Side-chain changes in a nanobody directed at the ECT2 BRCT domain

The starting design was a 126-residue nanobody (VHH), modelled with its CDR2 and CDR3 loops against a BRCT domain of mouse ECT2.

Target sequence: MLNLVLCFTGFRKKEELVKLVTLVHHMGGVIRKECNSKVTHLVANCTQGEKFRVAVSLGTPIMKPEWIYKAWERRNEQCFCAAVD

Starting nanobody: QVQLVESGGGLVQAGGSLRLSCAASGRTSSLYATGWFRQAPGKEREIVGAISDFYINPYYADSVRGRVTISRDYAQNTVYLQMNSLKPEDTAVYYCAAGTSAYLGGPRYESYYDYWGQGTQVTVSS

Residues are numbered sequentially along each chain, not by an antibody scheme. In CDR2, D53, F54 and I56 made backbone hydrogen bonds with target K64 and I62. F54 also lay against helical target residues E66, W67 and K70, and Y55 against target M63. In CDR3, T100, Y103 and G105 hydrogen-bonded to target R74, Q78 and H41 respectively, and P107 rested on target P61.

All structures and binding effects described here came from prediction, not from laboratory measurement. Each candidate was built on the current lead, initially the starting design, and compared with it.

1. With Y55->L in CDR2 and A102->L, L104->H and G105->R in CDR3, predicted binding was improved. Where alanine had only grazed target W67, L102 packed against target K70, A71 and R74 and made backbone hydrogen bonds to W67 and Q78. L55 reached target P61 as well as M63, while H104 and R105 made only light contact. The larger leucine plausibly filled space along the helix, although no change was tested alone. All four were carried forward.

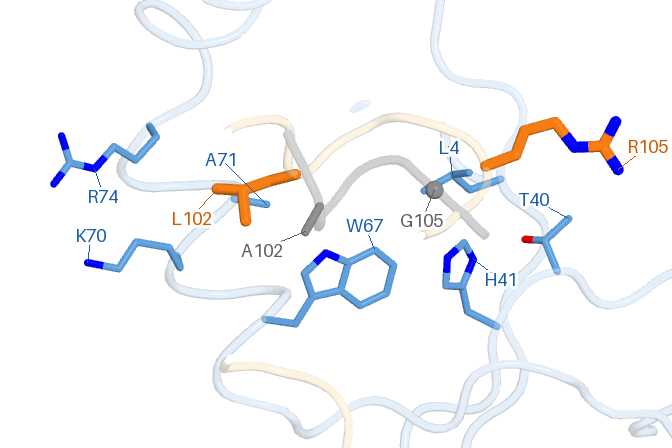
A102->L and G105->R near target H41, W67, K70 and R74, with the old binder laid onto the new pose (old side chains gray, new orange, target blue). In every panel, a dashed line is a polar contact in that particular model; the description keeps to bonds found in a majority of the models.

2. The candidate carrying Y32->L, F54->H, L55->Y and T100->R underperformed badly in silico. It could not be placed confidently, so its contacts were unknown. Leucine lacked the hydroxyl with which Y32, in CDR1, probably hydrogen-bonded to target R74, one of several possible causes.

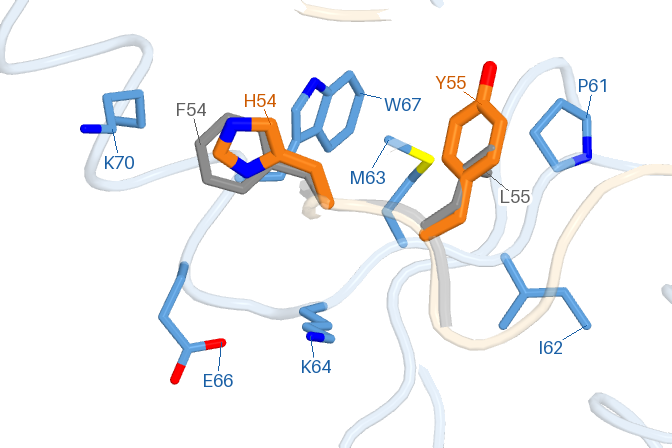
F54->H and L55->Y beside target P61, M63, W67 and K70.

3. F54->W with L55->W came out behind in the prediction. W54 reproduced the contacts of phenylalanine, while W55 kept target M63 but lost P61, and the bond from Y32 to target R74 disappeared. The extra bulk in CDR2 apparently offered nothing in return.

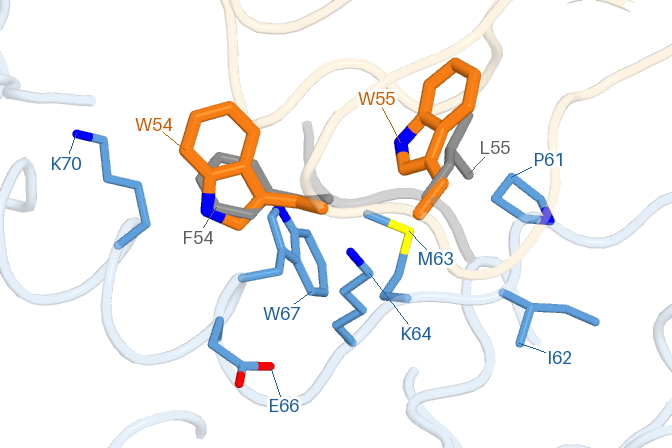
F54->W and L55->W beside target P61, M63, W67 and K70.

4. Predicted binding was weaker after Y32->R and S101->T. Neither new residue held a steady contact, so the bond to target R74 was gone, and T100 and L102 lost their backbone bonds to target Q78. Arginine may have been poorly suited to a site beside the positively charged K70 and R74 of the target.

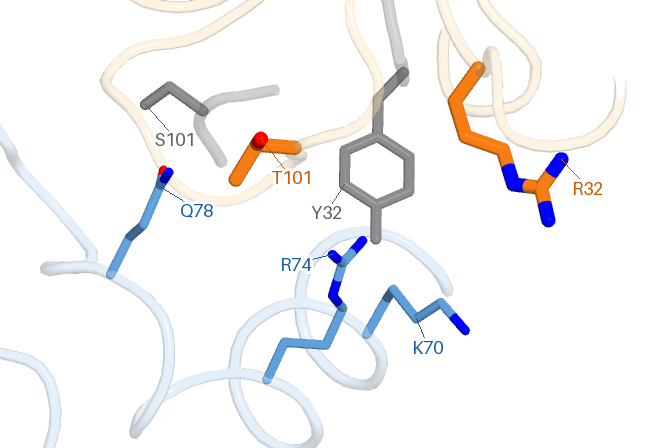
Y32->R and S101->T near target K70, R74 and Q78.

5. Combining Y32->Q, F54->E and S101->L reduced predicted binding. E54 formed a salt bridge with target K70 but no longer packed on E66, and Q32 only brushed target K70 and R74. Both backbone bonds to target Q78 were again lost. The new charge pair seemingly did not offset these losses.

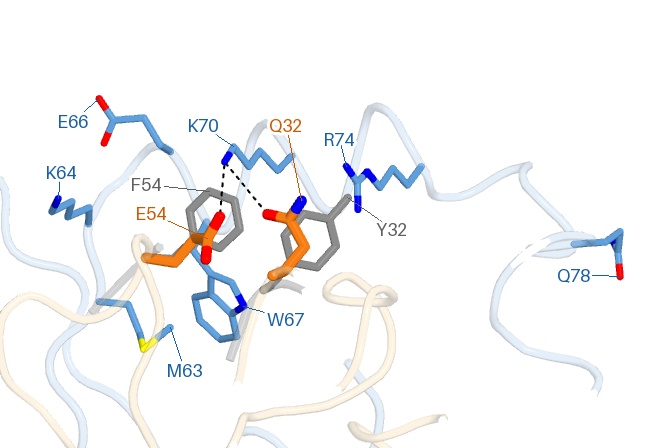
F54->E and Y32->Q near target E66, K70 and R74.

6. A candidate with D53->E and Y112->W outperformed the current lead in silico. E53 kept the backbone bond to target K64, and W112, like the tyrosine before it, had no steady contact. Packing on target P61 passed from L55 to P107. The contacts did not explain the gain. Both changes were retained.

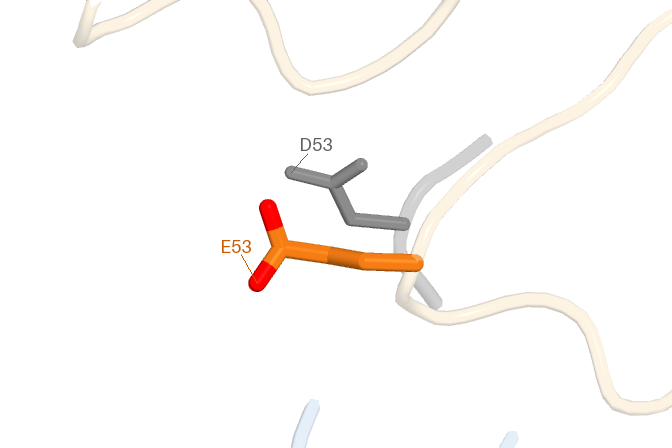
D53->E, with no target residue close enough to be drawn.

7. I56->L, Y103->G, G106->D and Y109->P together left predicted binding much weaker. No reliable pose emerged. In the current lead, I56 had packed on target I62 and K64, Y103 on a largely nonpolar patch including target M1, M27, A71 and F80, and Y109 on target D85. Glycine and proline may also have altered the shape of CDR3.

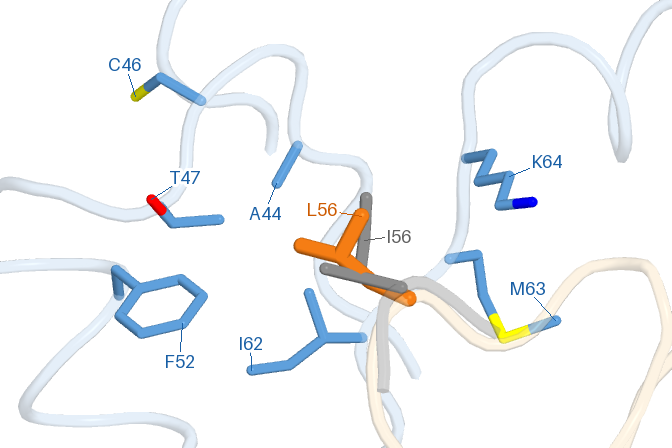
I56->L near target A44, F52, I62 and K64.

8. Predicted binding was reduced by Y103->N with Y109->H. Both smaller, polar side chains lost steady contact with the target, and the backbone bonds from L102 to target W67 and H104 to target H41 went too. New contacts at target P61, M63 and T40 appeared not to compensate.

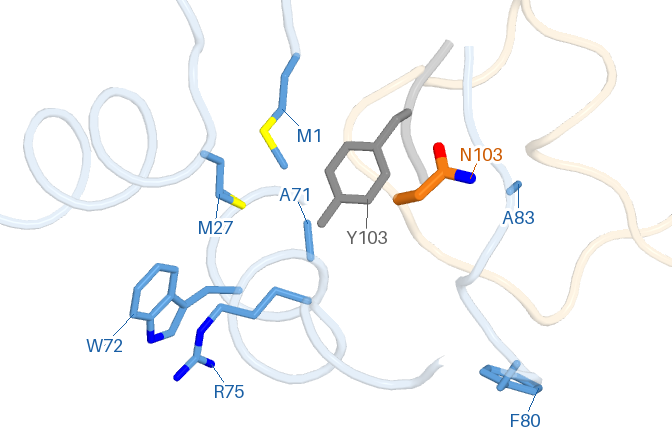
Y103->N near target M1, M27, A71 and F80.

9. The set F54->W, Y103->M, P107->L and Y109->N came out far behind in the prediction. W54 and L107 preserved the contacts of their predecessors. M103, however, traded the tyrosine's patch for target L4, N109 let go of target D85, and T100 and L102 lost their bonds to target Q78. This pointed to a less well seated CDR3.

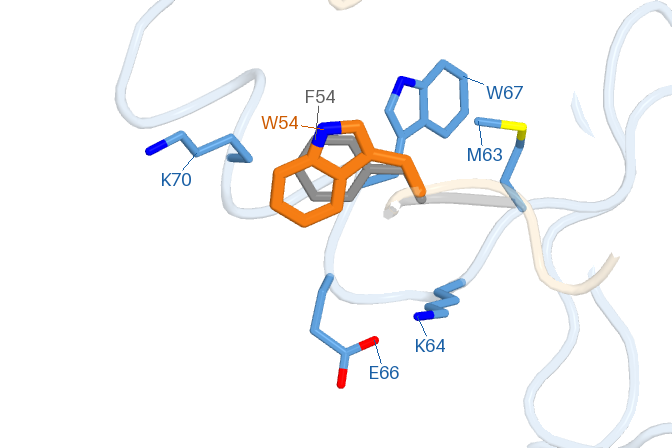
F54->W beside target K64, E66, W67 and K70.

10. With F54->L and S101->L, predicted binding was greatly reduced. L54 kept its backbone bond to target K64 but no longer packed on K70. L101 gained packing on target Q78, yet Y103 lost target A71 and H104 its bond to target H41. Leucine may have covered the helix less well than the flat phenyl ring.

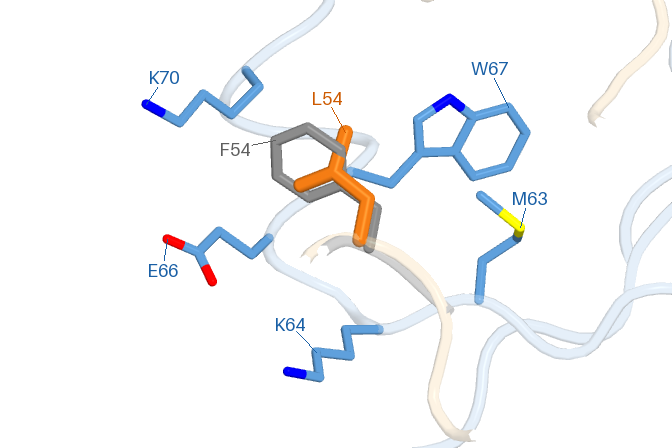
F54->L beside target K64, E66, W67 and K70.

11. F54->P, N57->Y, S101->G and L102->I underperformed by a wide margin in silico. The binder's position was too uncertain to assign contacts. Proline has no backbone NH and restricts the chain, which could have disturbed the pairing with target K64, while isoleucine's branching might have hindered the fit at 102.

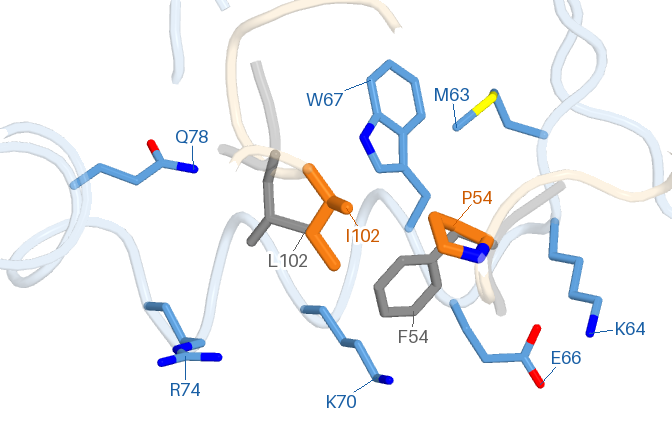
F54->P and L102->I near target K64, W67, K70 and R74.

12. Predicted binding was far weaker for Y32->R with L55->I. The model found no dependable arrangement. Y32 had packed on target K70 and bonded to R74, and L55 had rested on target M63. Charge repulsion at 32 was a possible cause, but could not be separated from the altered shape at 55.

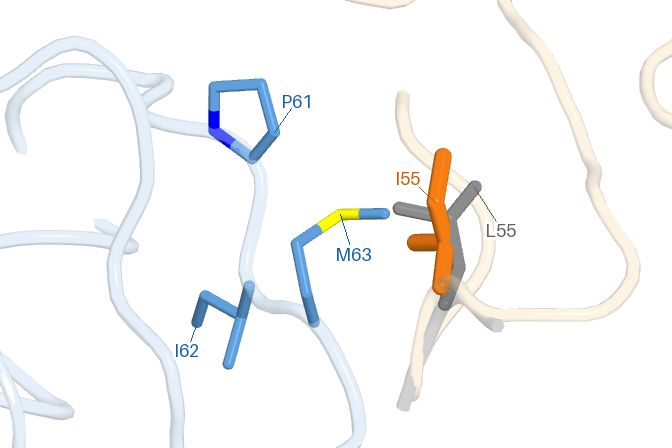
L55->I beside target P61, I62 and M63.

13. The changes L55->I, Y103->R and G106->I sharply reduced predicted binding. The pose shifted, and although I55 still packed on target M63, R103 made only glancing contacts and I106 no steady one. The bonds from T100 to target Q78 and L102 to target W67 were lost. A charged side chain probably suited the nonpolar surroundings of 103 poorly.

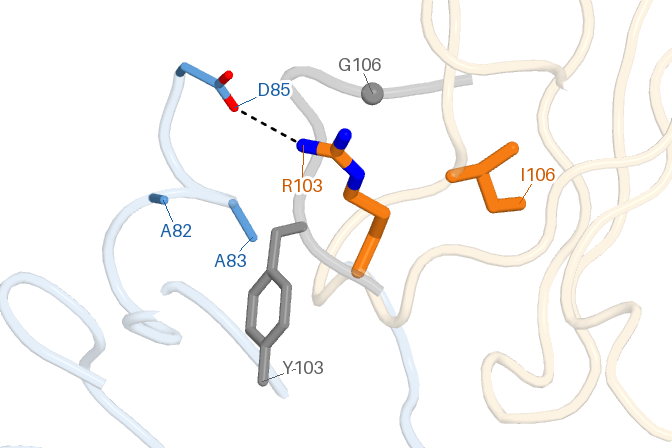
Y103->R and G106->I near target A82, A83 and D85, with the old binder laid onto the new pose.

14. A33->I, Y103->I and P107->L came out far ahead in the prediction. I103 gave up most of the tyrosine's contacts but kept target F80 and made a backbone bond to target H41. L102 gained target F80, H104 gained target M63, and R105 bonded to the backbone of target N3. Neither I33 nor L107 touched the target steadily. A compact, branched residue at 103 may have let CDR3 settle better, though its effect was not isolated. This candidate became the current lead.

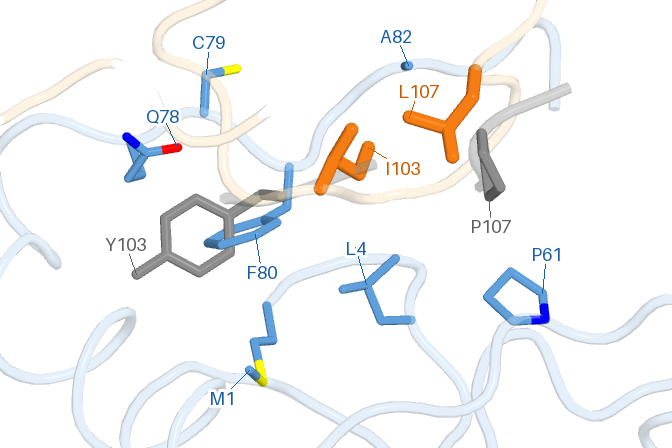
Y103->I and P107->L near target L4, P61, Q78 and F80.

15. After Y32->L and Y109->M, predicted binding was much reduced. L32 lost target K70 and only skimmed R74, and M109 left target D85. L102 also lost packing on target Q78 and F80, and I103 its bond to target H41. Neither aliphatic side chain appeared to replace a tyrosine's ring and hydroxyl.

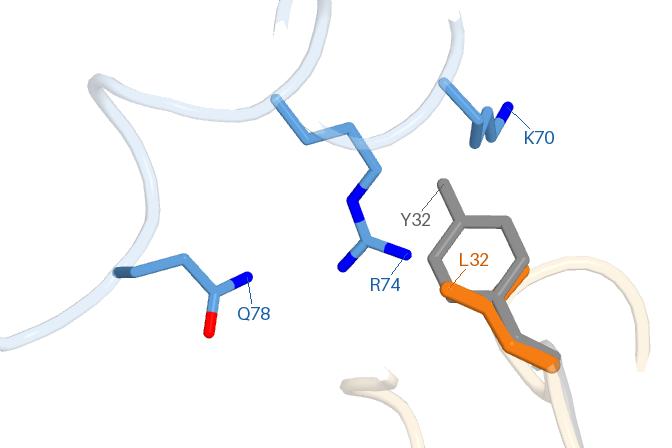
Y32->L near target K70, R74 and Q78.

16. Y32->H with F54->H fell far behind the current lead in the prediction. Both histidines kept the contacts of the residues they replaced, and only the packing of L102 on target Q78 was lost. The contacts did not account for so large a drop, though smaller, more polar rings may have buried less nonpolar surface.

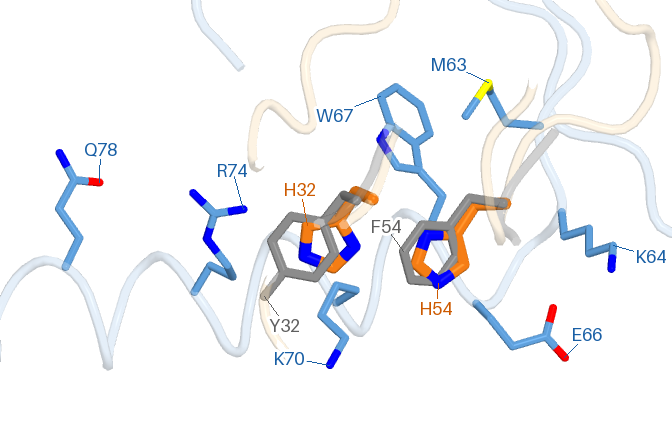
F54->H and Y32->H near target E66, W67, K70 and R74.

Candidate 14 was the best design overall, with a confidently modelled interface and much stronger predicted binding than the start. It carried A33->I, D53->E, Y55->L, A102->L, Y103->I, L104->H, G105->R, P107->L and Y112->W.

Final nanobody: QVQLVESGGGLVQAGGSLRLSCAASGRTSSLYITGWFRQAPGKEREIVGAISEFLINPYYADSVRGRVTISRDYAQNTVYLQMNSLKPEDTAVYYCAAGTSLIHRGLRYESWYDYWGQGTQVTVSS

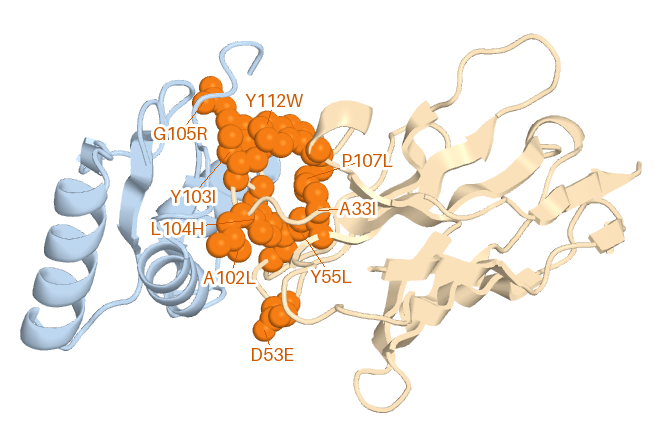
The final complex, with the target pale blue, the binder pale orange and side chains that differ from the start as orange spheres.

For this target, the predictions favored CDR2 backbone pairing with target I62 and K64, supported by phenylalanine at binder position 54 against the helix, leucine at 55 on target P61 and M63, and isoleucine at 56. In CDR3 they favored leucine at 102 against target K70, A71 and R74, a compact hydrophobic isoleucine at 103 by target F80, and backbone bonds to target H41, W67 and Q78. H104 and R105 extended the interface to target M63 and N3, and tyrosines at 32 and 109 met target K70, R74 and D85.

The predictions disfavored every candidate that replaced Y32, F54, L55, S101 or Y109, or put glycine, asparagine, methionine or arginine at 103. Because changes always came in groups, these preferences remained inferences about individual positions.